# Mutating a nanobody against an acyl carrier protein

The target is an acyl carrier protein from Candidatus Borkfalkia ceftriaxoniphila. Proteins of this family typically shuttle growing acyl chains between enzymes.

Target sequence: MEAENTVRNIVWQNCNGGEMPELDTELKDLNLDSLSFIAVIVGLEEAFGFEFKDEELNVYGYRTVRDLLSRVQKSREDITCII

Starting nanobody, 118 residues: EVQLVESGGGLVQPGGSLRLSCAASGYTISSLVMGWYRQAPGKGREFVAAIASRSIIMYADSVKGRFTISRDNSKNTVYLQMNSLRAEDTAVYYCAAFLLGVRGDDYWGQGTQVTVSS

A model of the two together, with the target as the first chain:
């Protein structure tokens, strides 16, 4: 939905690939290097208003675009639970 | 257009230190993800460290605890402090930058040679 499309678009904006990636697309197949991965991280933090922990700043900790979405959705659940 | 100029490379003994600088022009570094890569002769380019618009910092495992990336926004410059240098750190070090929110854009400096030799 909105979060899914936002995550896919942020990844797409920061890769040198052709088409907008699907959720099951592996990040290694998008030619993301460490700098482009950090650009994705910054984009996600800004779009969803949270901060990744230092141990989460490892591109090898995420296999697919869906793994990034899952991490984003976890932060949104935490914000919702505060209310 | 972003232009990146590296400096500070040189010859140093094992265990020594060097500080690399990457001066950026054309954009404010707070709008960039900046970092360092290195390439030894006959090898592929290897990620070293990166710093983003906030305090997001990443290091390659091979340099953690020895290298420190930092930035000075007033000088539009990113630094790499390299301590406890080893022979395997010998390489050409490249400054690199990605524009946030601009698809596929990256920028590279010309490289600066670091040689660690006893």
């Amino acid at each position: 939905m909105e979060a899914e499309n936002t995550v896919r678009n942020i990844v797409w904006q920061n890769c040198n690939g052709g088409e907008m990636p699907e959720l099951d697309t592996e990040l290694k197949d998008l030619n993301l290097d460490s700098l482009s991965f950090i650009a994705v991280i910054v984009g996600l933090e800004e779009a969803f208003g949270f901060e990744f922990k230092d141990e989460e700043l490892n591109v090898y900790g995420y296999r697919t675009v869906r793994d990034l979405l899952s991490r984003v959705q976890k932060s949104r659940e935490d914000i919702t639970c505060i209310i | 257009e972003v232009q990146l100029v590296e400096s500070g490379g040189g010859l140093v003994q094992p265990g020594g230190s060097l500080r690399l600088s990457c001066a950026a022009s054309g954009y404010t570094i707070s709008s960039l993800v900046m970092g360092w890569y290195r390439q030894a002769p006959g090898k592929g380019r290897e990620f070293v460290a990166a710093i983003a618009s906030r305090s997001i910092i990443m290091y390659a495992d091979s340099v953690k605890g020895r290298f420190t990336i930092s930035r000075d926004n007033s000088k539009n410059t990113v630094y790499l402090q390299m301590n406890s240098l080893r022979a395997e750190d010998t390489a050409v070090y490249y400054c690199a930058a990605f524009l946030l929110g601009v698809r596929g854009d990256d920028y590279w400096g010309q490289g600066t040679q670091v040689t660690v030799s006893s």

The site spans helices and loops around the target's Trp12 to Gly18, Asp33 to Glu45, and Glu51 to Asn58. Numbering is sequential along each chain and follows no antibody scheme. All structures and binding outcomes here are computed rather than measured.

Each mutation is in the nanobody and is made on the current lead, the best design so far. At first this is the starting sequence, which has no reliably predicted pose.

## I57R

Q: Is it correct to say that the CDR2 mutant I57R outperforms the current lead?

A: Incorrect; predicted performance is on par. Replacing hydrophobic Ile57 with a long, positive arginine yields only a grazing contact with the target's Leu57. The mutation is dropped.

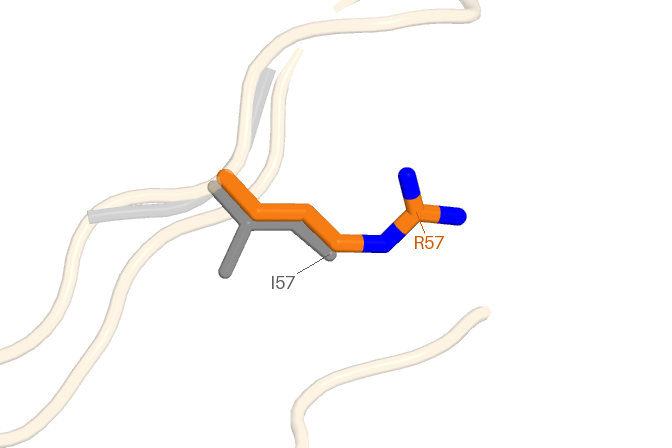
Close-up of I57R, with no target residue near enough to draw; close-ups show old side chains in gray, new ones in orange and target residues in blue. Dashes in these pictures mark polar contacts in a single prediction; only those that persist from model to model count as bonds in the text.

## A50L

Q: Is A50L, in CDR2, harmful or helpful?

A: Harmful, the prediction suggests. The pose is uncertain with either the small alanine or the bulkier leucine, so no contact explains the decline. Ala50 stays.

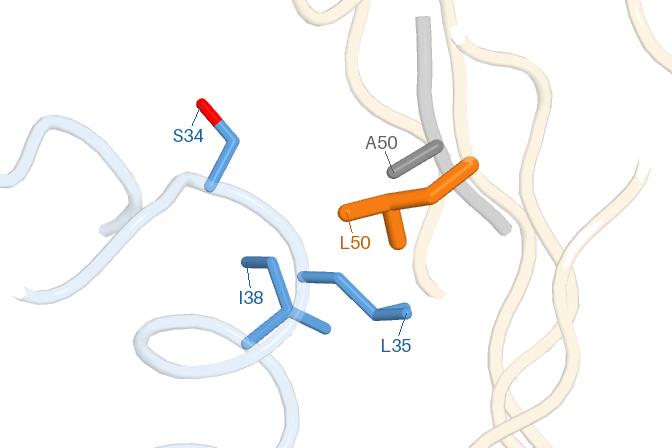
A50L with the target's Ser34, Leu35 and Ile38.

## I57Y

Q: What verdict would you give I57Y, in CDR2?

A: Neutral; predicted binding is flat. An aromatic ring in place of isoleucine leaves the pose unresolved, and Ile57 stays.

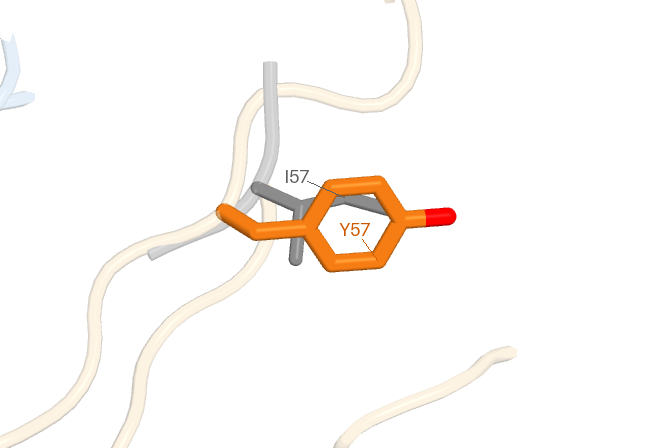
I57Y, with no target residue near enough to draw.

## S55R

Q: Does the CDR2 mutant S55R outperform the current lead?

A: Yes, it is predicted to bind better. With Ser55 the nanobody has no settled position. Arg55 forms salt bridges with the target's Glu45 and Glu51, rests against Glu51 and hydrogen-bonds to the backbone of Phe52. Arginine has the reach and positive charge that serine lacks, which probably lets it anchor CDR2 on this acidic patch. This mutant becomes the current lead.

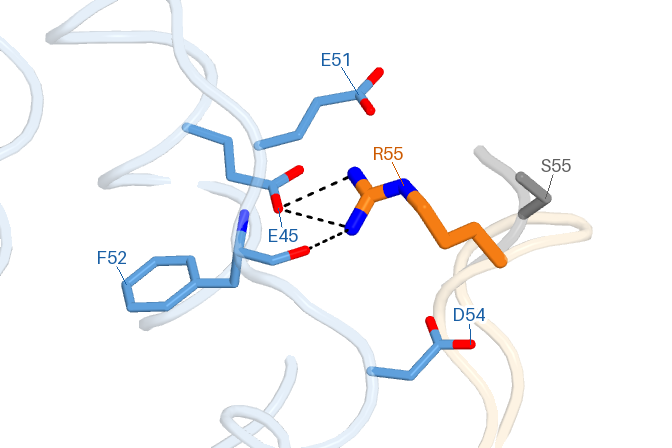
S55R with the target's Glu45, Glu51, Phe52 and Asp54.

## G35S

Q: Does G35S, in CDR1, help or harm?

A: It is predicted to harm. The nanobody's Gly35 brushes the target's Leu35, and with serine the pose becomes uncertain. There may be little room for even a small side chain, or the fold may prefer glycine. Gly35 stays.

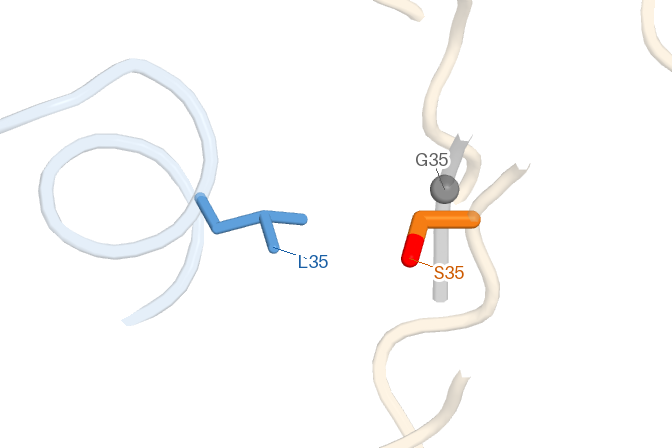
G35S with the target's Leu35.

## A52M

Q: What is the verdict on A52M, in CDR2?

A: Unfavourable; predicted binding goes down. Ala52 lightly touches the target's Ile38 and Val42. Methionine matches their hydrophobic character, yet no dependable pose remains, perhaps because it is too long for the gap. Ala52 stays.

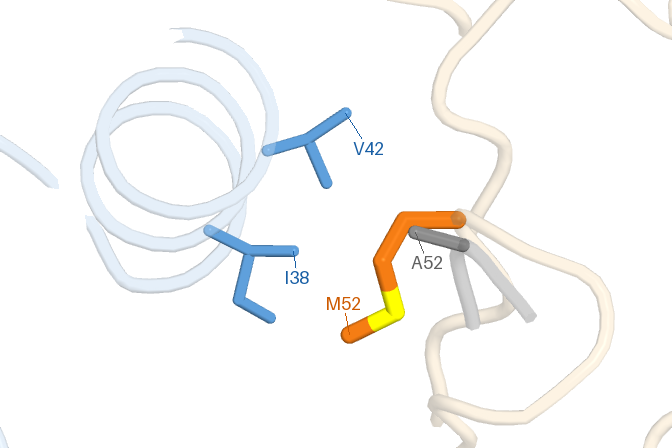
A52M with the target's Ile38 and Val42.

## V102S

Q: Is it correct to say that the CDR3 mutant V102S beats the current lead?

A: Correct; it comes out ahead in the prediction. Val102 has no consistent contact, whereas Ser102 makes a backbone-to-backbone hydrogen bond with the target's Gln13. Since that bond does not use the side chain, the smaller, unbranched residue may simply help the loop settle. V102S joins the lead.

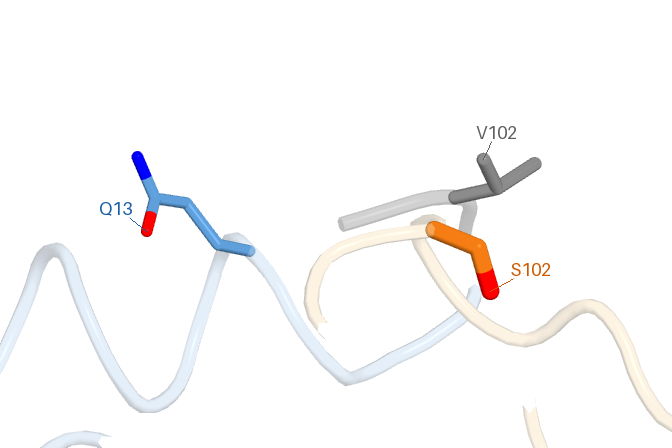
V102S with the target's Gln13, the old binder laid onto the new pose.

## A97V+G101E+G104R

Q: Is A97V+G101E+G104R, all in CDR3, harmful or helpful?

A: Very harmful, by the prediction. In the lead, Ala97 grazes the target's Leu35, the Gly101 backbone hydrogen-bonds to its Asn14, and Gly104 skims its Asn14, Cys15 and Asn16. The mutant has no trustworthy pose. Enlarging three small residues could crowd the interface or reshape the loop, but no single mutation can be blamed. All are dropped.

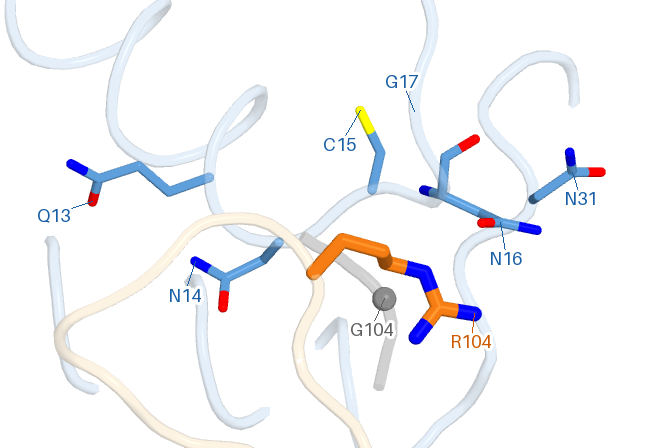
G104R with the target's Gln13, Asn14, Cys15, Asn16, Gly17 and Asn31.

## R55L+I57W+G101S

Q: What verdict would you give R55L+I57W+G101S, spanning CDR2 and CDR3?

A: Strongly unfavourable; predicted binding falls sharply. The pose dissolves, taking with it Arg55's salt bridges, Ile57's faint touch on the target's Leu57, and Gly101's bond to the target's Asn14. Leucine cannot pair with glutamates, making R55L a likely contributor, though the other two may share the blame. The lead is unchanged.

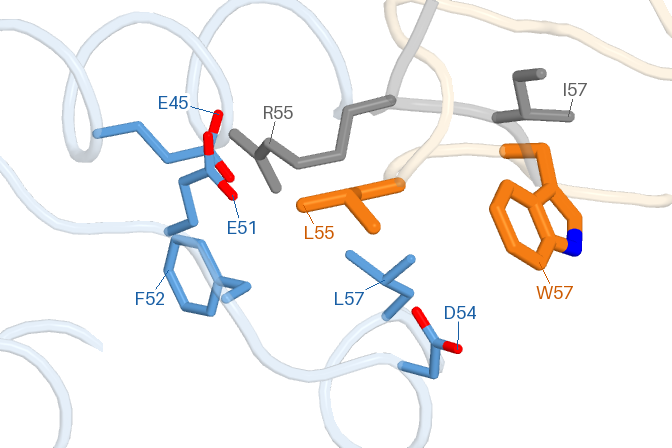
R55L+I57W with the target's Glu45, Glu51, Phe52, Asp54 and Leu57.

## G101Y+S102Q

Q: Does the CDR3 mutant G101Y+S102Q outperform the current lead?

A: No, it is predicted to underperform. Tyr101 lies against the target's Val42, Gly43 and Glu46 and hydrogen-bonds to Glu46. However, the backbone bonds from positions 101 and 102 to the target's Asn14 and Gln13 disappear, and Gln102 only grazes Gln13.

Elsewhere, Arg103 loses its bond to the target's Cys15 backbone, while Ile56 and Met58 come away from the target's Ile38 and Ser34. The new contacts seem to come at the cost of shifting the wider interface. Neither mutation is kept.

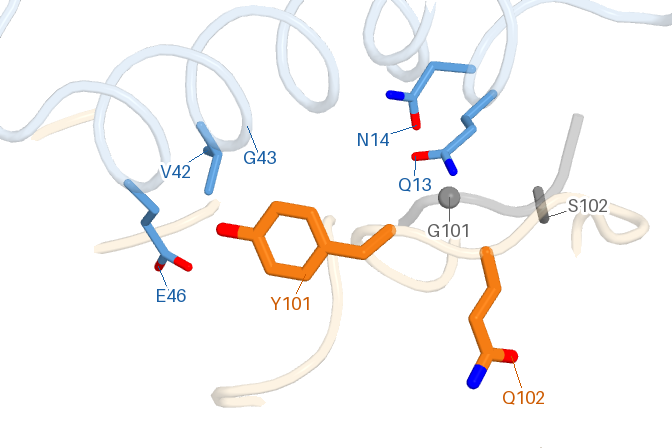
G101Y+S102Q with the target's Gln13, Asn14, Val42, Gly43 and Glu46.

## F98Y+L100P

Q: Does F98Y+L100P, in CDR3, help or harm?

A: It is predicted to help. Tyr98 keeps phenylalanine's packing against the target's Asn14, Leu35, Ser36 and Ala39 and adds a hydrogen bond to Asn14. Pro100 retains leucine's contact with the target's Ala39 but gives up Val42, and Ile56 leaves the target's Ile38. The added hydroxyl, a stiffer loop from proline, or both may outweigh those losses. The pair joins the lead.

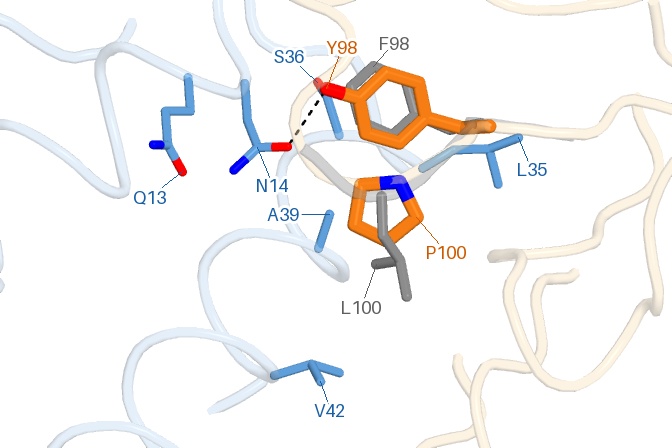
F98Y+L100P with the target's Gln13, Asn14, Leu35, Ser36, Ala39 and Val42.

## G101L

Q: What is the verdict on G101L, in CDR3?

A: Unfavourable; predicted binding drops. Leu101 preserves the backbone bond to the target's Asn14 and adds packing against Gln13, so the contacts do not explain the result. A bulky hydrophobic residue may suit this loop, or its polar neighbours, poorly. Gly101 stays.

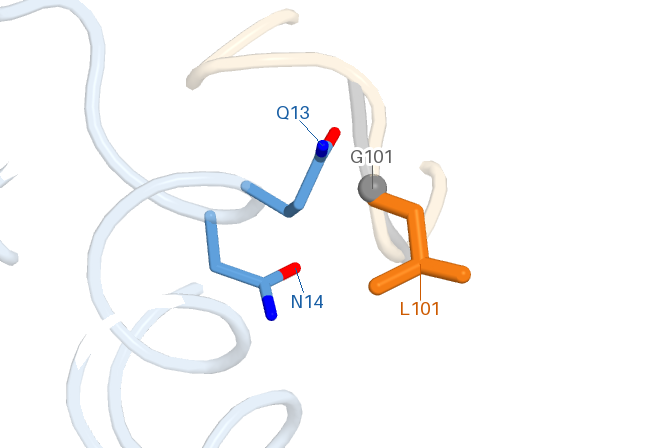
G101L with the target's Gln13 and Asn14.

## M58Y+L99R+D106I

Q: Is it correct to say that M58Y+L99R+D106I, spanning CDR2 and CDR3, outperforms the current lead?

A: Correct; its predicted binding is better. Met58 sits against the target's Phe37, Ile38 and Leu57, while Tyr58 sits against Leu57 and Asn58 and hydrogen-bonds to the latter. Position 99 has no lasting contact as either leucine or arginine.

Asp106 lies near the target's Asp33, an unfavourable pairing of negative charges. Ile106 removes it and packs against Asp33 and Leu35. The nanobody's framework Tyr37 also gains packing and a hydrogen bond with the target's Asp33, plus a bond to the Leu35 backbone. Relieved repulsion and new polar contacts plausibly contribute, but the credit cannot be divided. All three mutations join the lead.

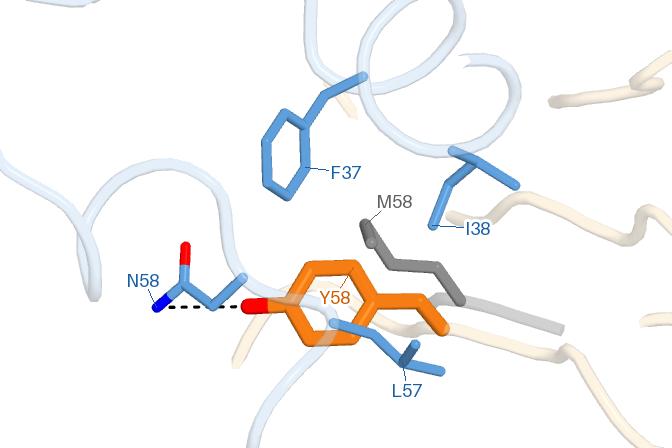
M58Y with the target's Phe37, Ile38, Leu57 and Asn58.

## R55W

Q: Is R55W, in CDR2, harmful or helpful?

A: Harmful, according to the model. Arg55's salt bridges to the target's Glu45 and Glu51 vanish, and Trp55 finds no stable contact. Tyr37 also loses its bond to the target's Leu35 backbone. This single mutation suggests that the patch rewards positive charge more than bulk. Arg55 stays.

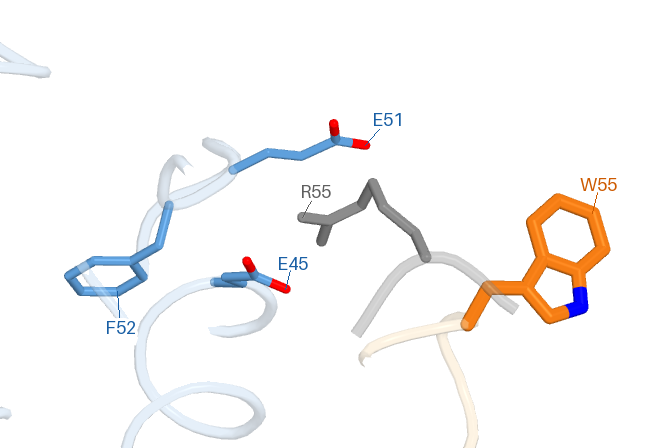
R55W with the target's Glu45, Glu51 and Phe52.

## D105L

Q: What verdict would you give D105L, in CDR3?

A: Neutral; predicted binding holds level. Neither Asp105 nor Leu105 engages the target consistently. Removing a negative charge probably matters little when it has no like charge facing it. Asp105 stays.

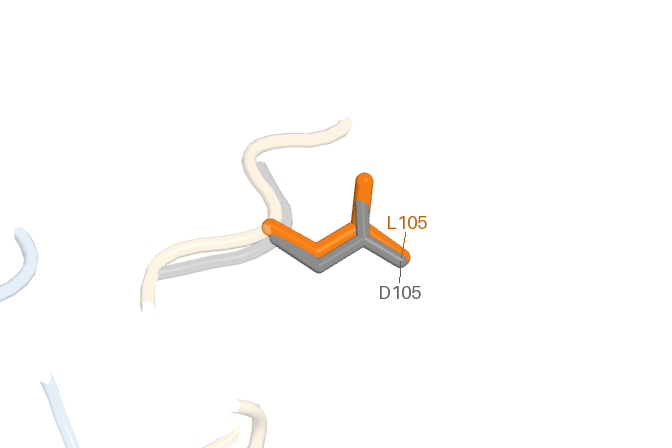
D105L, with no target residue near enough to draw.

## Y58K+G101N

Q: Does Y58K+G101N, spanning CDR2 and CDR3, outperform the current lead?

A: No; predicted performance is on par. Lys58 trades tyrosine's contacts with the target's Leu57 and Asn58 for packing on Ile38. Asn101 keeps the backbone bond to the target's Asn14, adds another hydrogen bond to it and rests against Gln13.

Meanwhile, Tyr37 loses its packing on the target's Asp33 and its bond to the Leu35 backbone, and Arg103 loses its backbone bond to the target's Asn16. Gains and losses may cancel. The lead is unchanged.

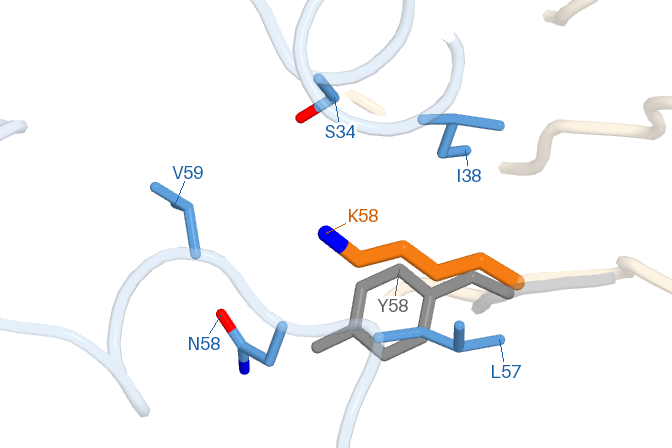
Y58K with the target's Ser34, Ile38, Leu57, Asn58 and Val59.

## P100Y+G101L

Q: Does P100Y+G101L, in CDR3, help or harm?

A: It is predicted to harm. Tyr100 covers the target's Ala39 and Val42, where proline reaches only Ala39. Leu101 again keeps the bond to the target's Asn14 and packs against Gln13. Ile56 regains the target's Ile38, but Tyr58 loses its hydrogen bond to the target's Asn58. Because G101L alone lowers predicted binding in an earlier lead, the decline cannot be pinned on Tyr100. Both are dropped.

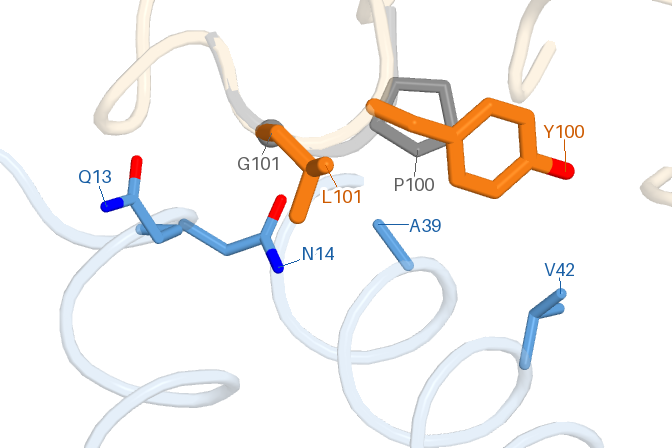
P100Y+G101L with the target's Gln13, Asn14, Ala39 and Val42.

## S55R+M58Y+F98Y+L99R+L100P+V102S+D106I

This combination is the best design overall. It has a confidently modelled interface and is predicted to bind far better than the start.

Final sequence: EVQLVESGGGLVQPGGSLRLSCAASGYTISSLVMGWYRQAPGKGREFVAAIASRRIIYYADSVKGRFTISRDNSKNTVYLQMNSLRAEDTAVYYCAAYRPGSRGDIYWGQGTQVTVSS

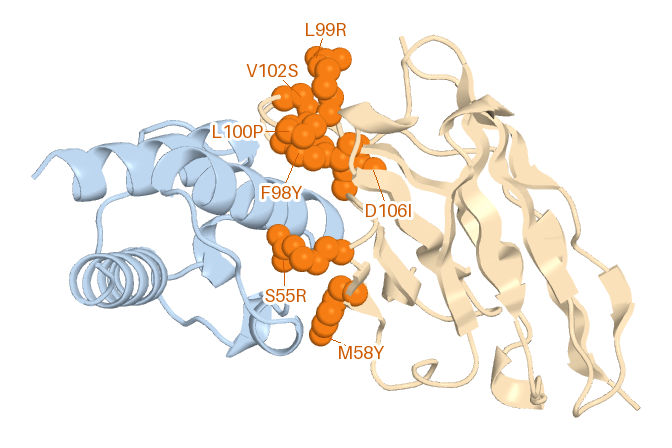
The whole final complex, with the target pale blue, the binder pale orange and side chains that differ from the start as orange spheres.

## What this target wants from a binder

The predictions favour a long, positive side chain at nanobody position 55, facing the target's Glu45 and Glu51. On the target's Leu35 to Ala39 helix, they favour hydrophobic and aromatic packing, supplied by Val33, Tyr98, Pro100 and Ile106, with Phe47 against the neighbouring Ser34. Around this centre, Tyr37, Tyr58 and Tyr98 combine packing with hydrogen bonds to the target's Asp33, Asn58 and Asn14, respectively.

Along the target's Trp12 to Gly17, backbone hydrogen bonds dominate, made by Gly101 and especially Arg103. Serine is preferred to valine at position 102, between them. No mutant that replaces Gly101 improves predicted binding, although one with asparagine breaks even.

The predictions argue against enlarging the nanobody's Gly35, Ala50 or Ala52, removing the charge at 55, or putting a bulky hydrophobic residue at 101. An acidic residue at 106, beside the target's Asp33, also looks best avoided, though that evidence comes from a combined mutant.